# Designing a minibinder for ribosomal protein bL25

The target is large ribosomal subunit protein bL25 from Cardiobacteriaceae.

Target sequence: MAEQKYRYTLHAVVREEQGKGASRRLRRQGLVPAIIYGGNTEPQAIAIKQDELKKNAKNHSFFSQIINLKIDGQEDQEILVRDVQHHIYKPLFQHFDFQRIVRGQEITATVLLEFVGEERAPGIKTDGGIVSRHMTTVEVICRPSLLPEYIAVDLSEANIGDIITLADLKLPEGVRLVGDMEDEEFAATVVVQISYPQREEQMEDTDTAAADEEGDKEEDADKQE

Starting binder sequence: GVAEKLLKAFFEIFYLIKKDAKKYVKTAIKKLKKFYKKYGKYLSKKDKKYVKKFLDTLKEIYKKKHLNKNTAKLYLDHLFSIIIEFDESN

The predicted pose of the binder on its target:
């Protein structure tokens, strides 16, 4: 039996009091109120130290990776972050929503695409091609332990006119896309495209403020709807 | 200090993106560029890297013509991670 290792662990205490006043008192004590739901079990109100959450949150993958949750007197639980409430002006969390991981069930998650190798790409480096990113995330289905931090899109050999589609993505083992990959139209969805350089003014000049300041009246035309 | 001003700017921009990323990302980029133009020379080399990371993330949001709520949430998490790292480094 393989031993499970967790990148992230949180320690929580069970809350008995709920409501706006109780939550405010917890935050004054350096705790962040949270709720755990799912797994065919009743929701459970907990609190976690603000400093522990901030320490883990330094890695943004904390928000998309499995967390081992430890509560005194309870068996450890596997959870995922599902929602976060933030303070407006301070680097503080106000509230977390967590969902329980059900053993043996796949999850759906949104994963960032990381475009790599652009500086080596002949169509970009040599020919001045413009990278047009149509998608920057994908939704995947996988077992929780297989959820990647990102999916790499290698552009190191890209040329002007090249198109990378969903079908071209190199997914980690055990990870598949949400959607019907047997549908040719879906599979051909453009992820990234290397465009011709003759459009250089459009790349850096798509500034709404510039349109407002140049006395260009197209905003009025756009408003006729 | 200037680091405190940057933290405030990051939060104002974060709040704009949280409200409606597609609607406000262009404004957010302008605000951060204006801040950098005015205060950039007073920032440490390390803090300039956080500004660059934050700006690059905003530019990725801007370049995406379609942004669903799950994707927007992931970018918000990323922006907040940058804020946390910046705050802990100061």

All structures and binding outcomes here are computational predictions, with no measurements behind them.

## Round 1

On the binder, Phe14 rests against target His86, Leu74 against Thr110 and Thr137, and Glu85 against Lys58. What follows from mutating Phe14 to Trp, Leu74 to Val and Glu85 to Phe?

Result: Predicted binding is weaker, and the starting design remains the parent sequence. The complex cannot be modelled reliably, so contacts offer no explanation.

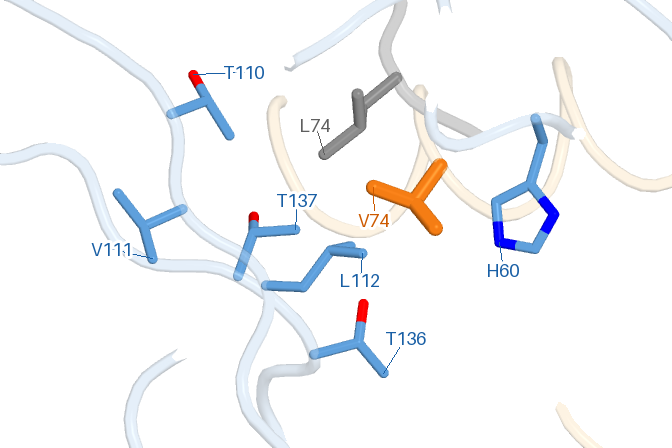
Leu74 to Val near target Thr110 and Thr137, with the old side chain gray, the new one orange and target residues blue. Here and below, any dashes link polar atoms that lie close in one sampled model; the text goes by what most predictions agree on, which may be fewer bonds.

## Round 2

Binder Phe14 touches target His86, Phe80 nestles among His86, Pro91, Leu92 and Phe93, and Ile83 grazes Pro91. How do Phe14 to Ile, Phe80 to Val and Ile83 to Trp fare together?

Result: The variant ranks far worse and is dropped. No dependable pose emerges. Valine may underfill the space around position 80, though any of the three mutations could contribute.

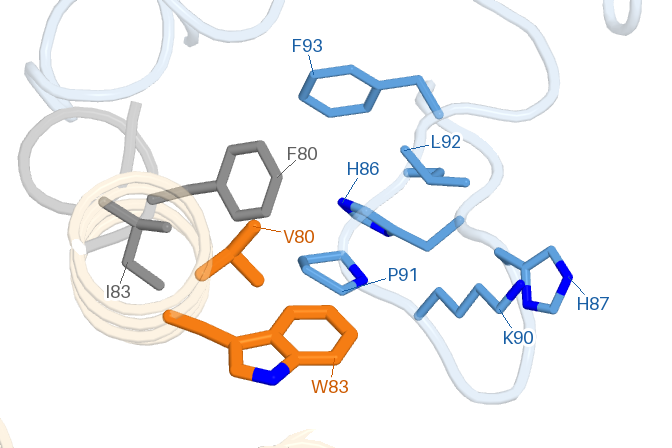
Phe80 to Val and Ile83 to Trp beside target His86, Pro91, Leu92 and Phe93.

## Round 3

Glu60, in the binder's third helix, just reaches target Thr136. What does Glu60 to Tyr do?

Result: The ranking hardly moves, and the parent sequence stays. Tyrosine finds no lasting partner. The binder shifts, gaining a hydrogen bond to target His86 while losing those to His134 and His60.

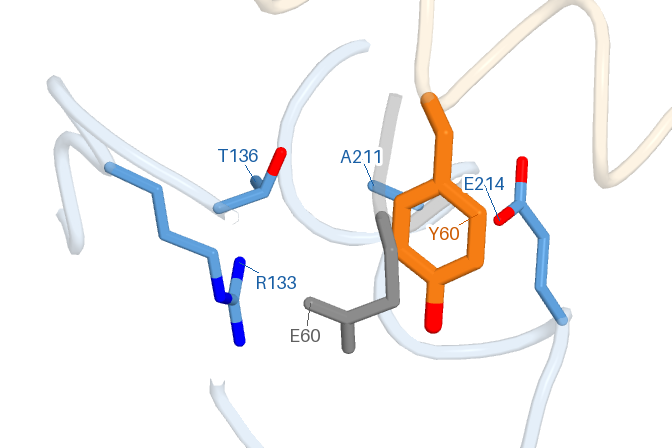
Glu60 to Tyr with target Arg133 and Thr136.

## Round 4

Along the binder's fourth helix, Thr71 hydrogen-bonds to target Thr137, Leu74 lies against Thr110 and Thr137, and Asp87 meets Pro91. What happens with Thr71 to Leu, Leu74 to Met and Asp87 to Phe?

Result: This combination ranks worse and is set aside. Its placement is uncertain. Leucine lacks threonine's hydrogen-bonding hydroxyl, which is one possible cost.

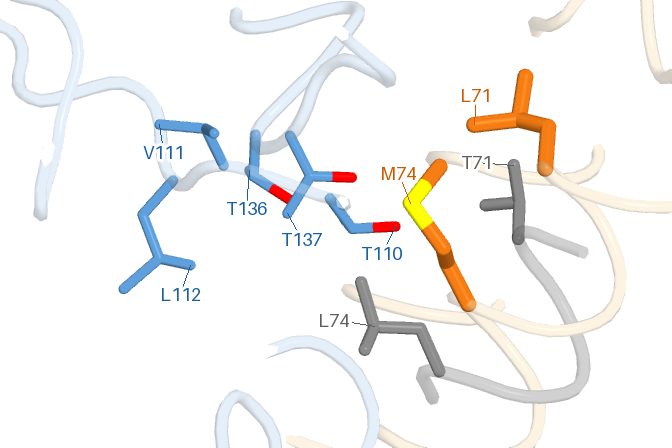
Leu74 to Met and Thr71 to Leu near target Thr110 and Thr137.

## Round 5

Binder Lys64 hydrogen-bonds to the backbone of target His134, Asn70 bonds to Glu139, and Phe80 contacts His86, Pro91, Leu92 and Phe93. Where do Lys64 to Leu, Asn70 to Ile and Phe80 to Val leave the design?

Result: Predicted binding is far weaker, with no trustworthy pose, so the parent sequence is unchanged. Both variants carrying Val80 fall sharply, suggesting that the aromatic ring matters, although neither isolates it.

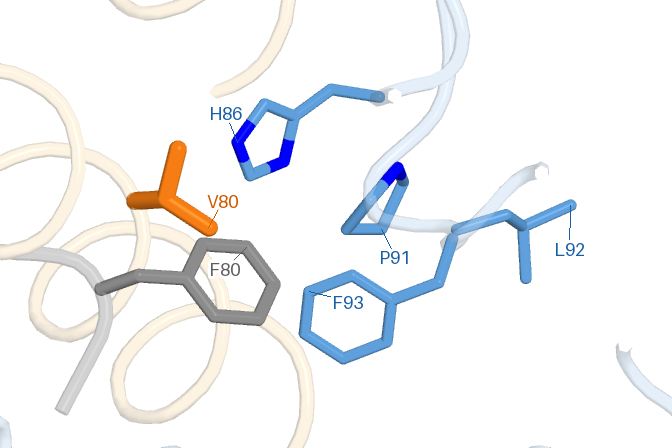
Phe80 to Val among target His86, Pro91, Leu92 and Phe93.

## Round 6

Lys64 reaches the backbone of target His134 from the loop between the binder's third and fourth helices. What does Lys64 to Leu do alone?

Result: It ranks far better and becomes the parent sequence. Leu64 settles against target Thr136, and binder Lys33 gains contact with target Thr208. A nonpolar side chain probably suits threonine's methyl group, and removing a positive charge near target Arg133 may also help. The loss in round 5 therefore likely stems from its other mutations.

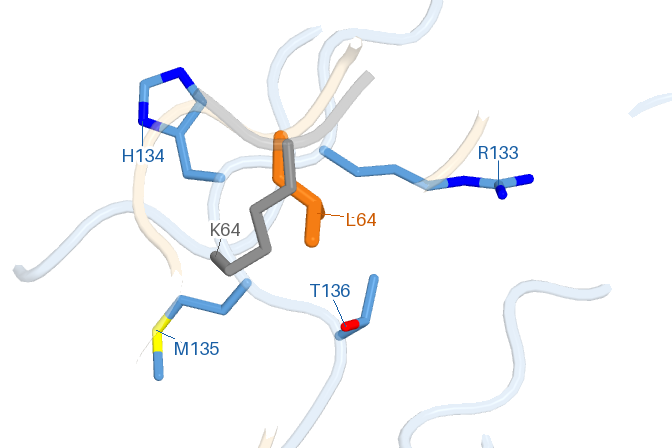
Lys64 to Leu beside target Arg133, His134, Met135 and Thr136.

## Round 7

Asp77, in the binder's fourth helix, leans on target Phe63. How does Asp77 to Asn compare?

Result: Predicted binding is stronger, and Asn77 joins the parent sequence. It keeps the Phe63 contact and hydrogen-bonds to target His86, while binder His66 gains a backbone bond with target His134. A neutral amide is plausibly easier to bury beside an aromatic ring than a charged carboxylate.

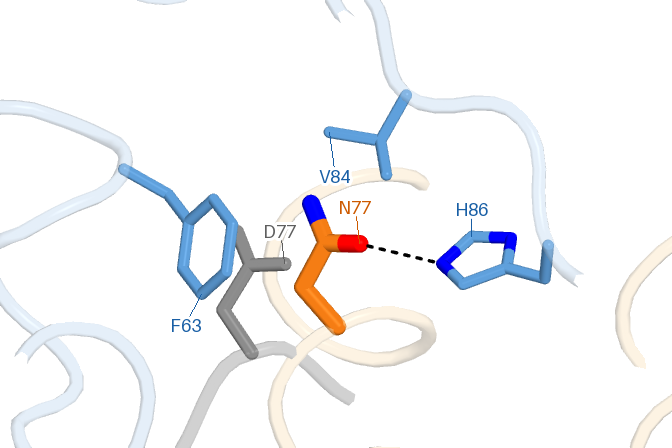
Asp77 to Asn with target Phe63, Val84 and His86.

## Round 8

Binder Tyr62 skims target Met203, Leu64 rests on Met135 and Thr136, and Ser81 brushes Ala57 and Lys58. What comes of Tyr62 to Lys, Leu64 to Ile and Ser81 to Val?

Result: The variant ranks about level and is not kept. Lys62 forms a salt bridge with target Asp205, and Val81 fits against target Ala57, Lys58 and Phe63. Losses may offset these gains: Ile64 retains only Thr136, and binder Lys73 loses its bond to the backbone of target Arg82.

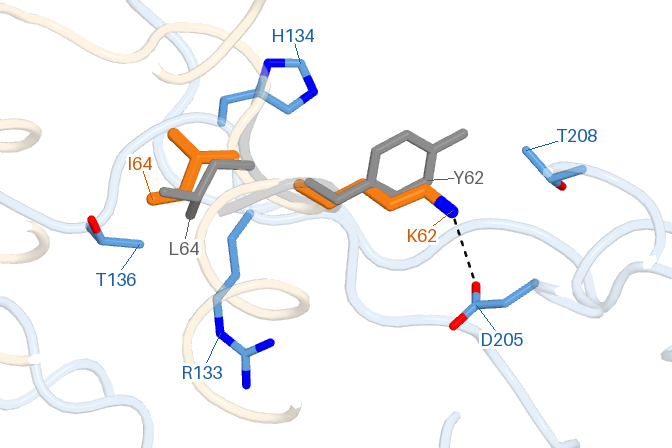
Leu64 to Ile and Tyr62 to Lys near target Thr136 and Asp205, with the old binder overlaid on the new pose.

## Round 9

Binder Leu64 contacts target Met135 and Thr136, Asn68 grazes Glu139, and His78 sits against His60. What is the effect of Leu64 to Ile, Asn68 to Thr and His78 to Arg?

Result: Predicted binding is essentially unchanged, and the parent sequence stands. Despite a shifted pose, Ile64 still meets Thr136, Thr68 grazes Glu139 and Arg78 contacts His60, which may explain the similar ranking.

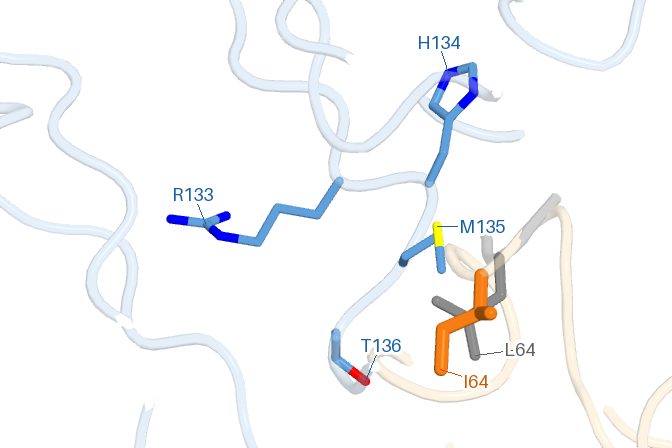
Leu64 to Ile beside target Met135 and Thr136.

## Round 10

His78 faces target His60 from the binder's fourth helix. How does His78 to Phe fare?

Result: It ranks about the same and is not adopted. Phe78 touches both His60 and target Leu112, but the binder moves and its Lys73 releases the backbone of target Arg82, perhaps cancelling the added hydrophobic contact.

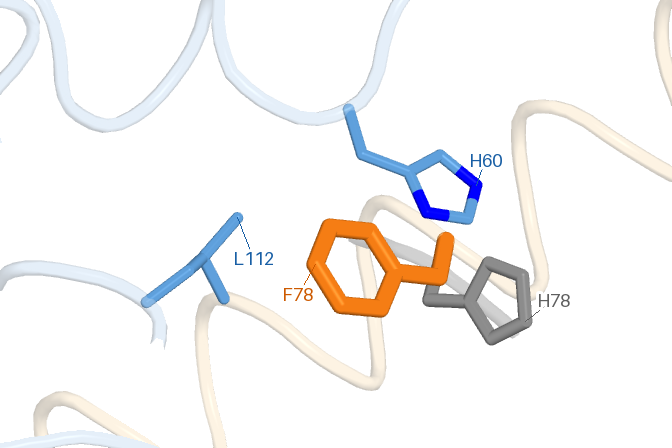
His78 to Phe with target His60 and Leu112.

## Round 11

Binder Lys59 has no regular partner, Tyr62 skims target Met203, and Thr71 touches and hydrogen-bonds to target Thr137. What happens with Lys59 to Arg, Tyr62 to Met and Thr71 to Lys?

Result: Predicted binding is much weaker, and the mutations are discarded. Arg59 and Met62 make no sustained contact, while Lys71 only brushes target Met135, Thr137 and Glu139. The pose shifts, and the binder's loop loses its backbone bonds to target His134 and its Leu64 contact with Thr136. A long, charged residue at 71 may dislodge the loop, though it is not tested alone.

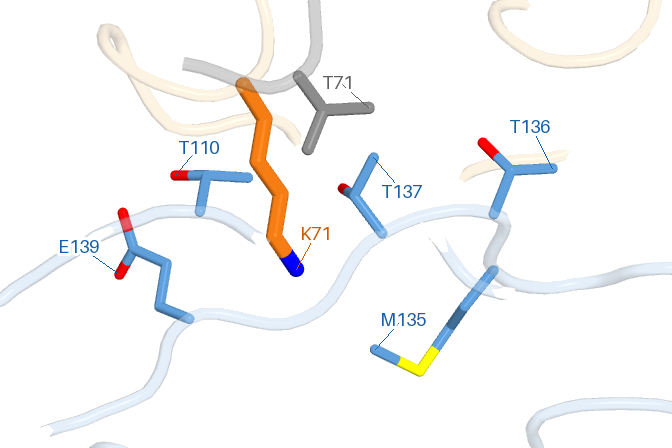
Thr71 to Lys near target Met135, Thr137 and Glu139.

## Round 12

In the binder's first helix, Phe11 covers the target loop from Ile88 to Pro91 and Phe14 touches His86; in its third, Lys59 lacks a steady partner. How do Phe11 to Ser, Phe14 to Tyr and Lys59 to Gln compare?

Result: The design ranks far worse, leaving the parent sequence in place. Tyr14 adds a hydrogen bond to His86, but neither Ser11 nor Gln59 holds a contact in the altered pose. Losing Phe11's broad nonpolar surface is a likely, unproven cause.

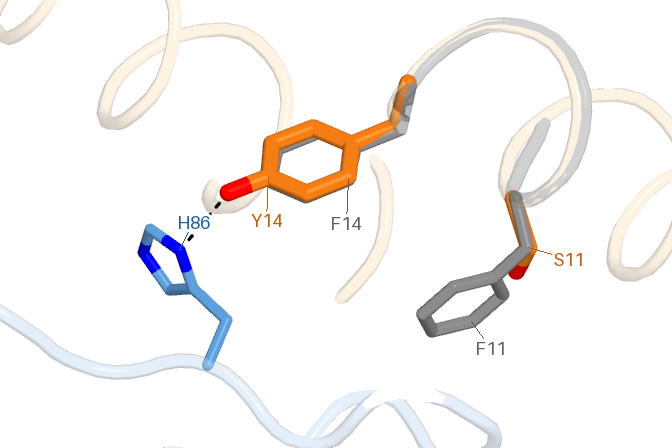
Phe11 to Ser and Phe14 to Tyr with target His86, the old binder superimposed on the new pose.

## Round 13

Binder Tyr15 lies on target Ile88 and hydrogen-bonds to the backbone of His86 and His87. Binder His78 contacts target His60, and Ser81 brushes Ala57 and Lys58. What follows from Tyr15 to Arg, His78 to Phe and Ser81 to Val?

Result: Predicted binding is stronger, and all three enter the parent sequence. In a shifted pose, Arg15 bonds to the backbone of target Ile88, Phe78 meets His60 and Leu112, and Val81 fits against Ala57, Lys58 and Phe63. Phe78 and Val81 each appear in earlier, level variants, so the gain may come from Arg15 or from the combination.

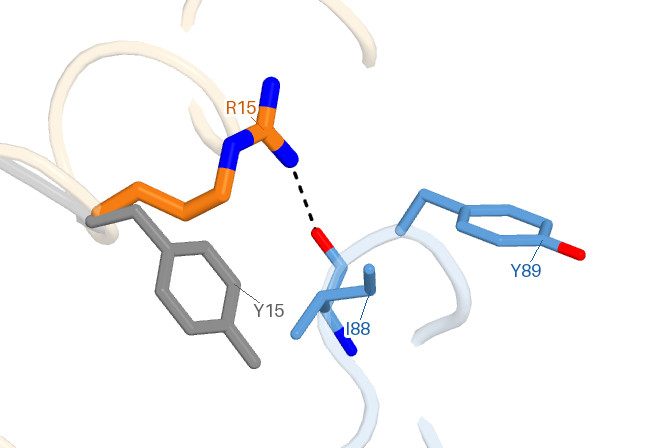
Tyr15 to Arg near target Ile88 and Tyr89, with the old binder overlaid on the new pose.

## Round 14

Binder Lys63 grazes target Arg133, His66 pairs backbones with His134 and touches Met135, and Asp87 rests on Pro91. What do Lys63 to Gln, His66 to Asn and Asp87 to Tyr bring?

Result: The ranking is similar, so none is retained. Gln63 and Asn66 make only glancing contacts, and Tyr87 stays on Pro91. A new salt bridge from binder Glu88 to target Lys54 may balance the looser loop.

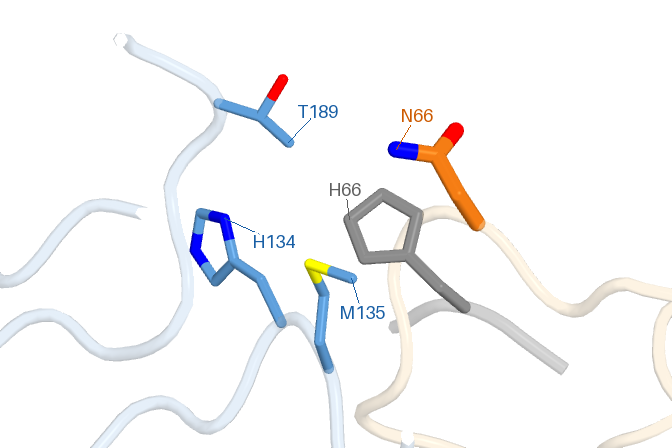
His66 to Asn with target His134, Met135 and Thr189.

## Round 15

Binder Lys18 and Lys63 lightly touch target His86 and Arg133, respectively, while Glu85 lies against target Lys58. How do Lys18 to Asn, Lys63 to Gly and Glu85 to Asp fare?

Result: Predicted binding holds steady, as does the parent sequence. Asn18 loses contact, Gly63 still grazes Arg133, and Asp85 forms a salt bridge with Lys58. Competition from water may limit that bridge's value.

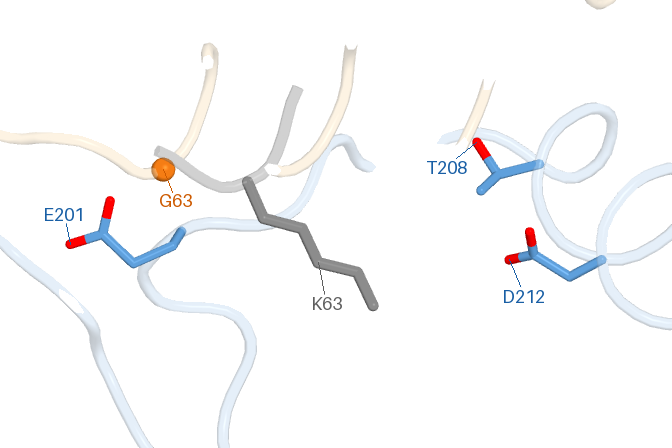
Lys63 to Gly with target Glu201, Thr208 and Asp212.

## Round 16

Ile84, late in the binder's fourth helix, sits among target Lys54, Pro91 and Phe93. What does Ile84 to Trp do?

Result: It ranks worse, and isoleucine stays. Trp84 contacts target Lys54 and Lys58 but leaves Pro91 and Phe93, while binder Val81 loses target Lys58 and Phe63. The bulky ring probably pushes the helix out of its close fit.

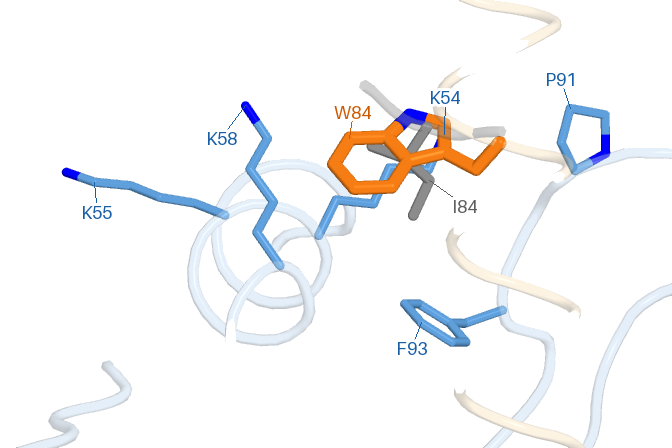
Ile84 to Trp among target Lys54, Lys58, Pro91 and Phe93.

## Round 17

Arg15, in the binder's first helix, hydrogen-bonds to the backbone of target Ile88. What comes of Arg15 to Trp?

Result: Predicted binding is weaker, so arginine is kept. The binder shifts, and Trp15 finds no stable contact. Both tyrosine and arginine reach the target backbone here, which tryptophan's geometry apparently does not allow.

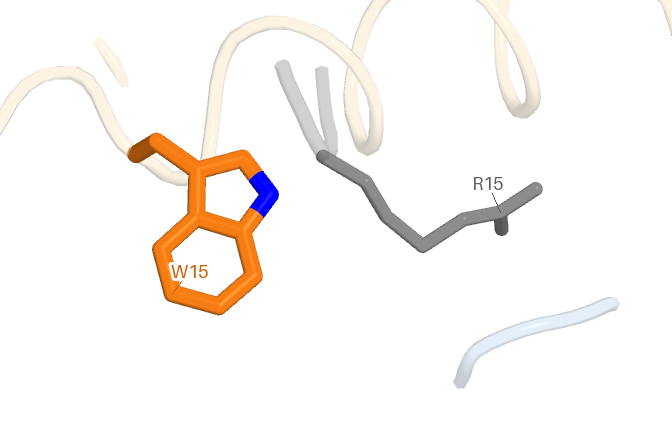
Arg15 to Trp, with the old binder overlaid on the new pose and no target residue near enough to draw.

## What the predictions favor

The best design comes from round 13 and ranks far better than the start, with a confidently predicted interface. It carries Tyr15 to Arg, Lys64 to Leu, Asp77 to Asn, His78 to Phe and Ser81 to Val.

Final binder sequence: GVAEKLLKAFFEIFRLIKKDAKKYVKTAIKKLKKFYKKYGKYLSKKDKKYVKKFLDTLKEIYKLKHLNKNTAKLYLNFLFVIIIEFDESN

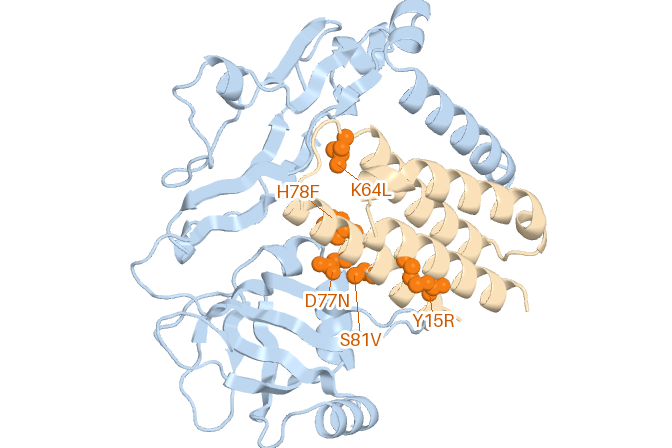
The final complex, with the target pale blue, the binder pale orange and side chains that differ from the start as orange spheres.

The clearest predicted preferences come from single binder mutations: nonpolar leucine at 64 against target Met135 and Thr136, and a neutral amide at 77 beside target Phe63 and His86. Tryptophan is disfavored at 84, where compact isoleucine fits, and at 15, where arginine reaches the target backbone.

Combined mutations suggest keeping the binder's aromatic Phe11 and Phe80 against the target loop around Pro91, and its small, hydrogen-bonding Thr71 against target Thr137. Binder Phe78 and Val81 add nonpolar contact, without a demonstrated individual benefit. On this less direct evidence, the predictions favor avoiding small side chains at 11 and 80, and larger or charged ones at 71.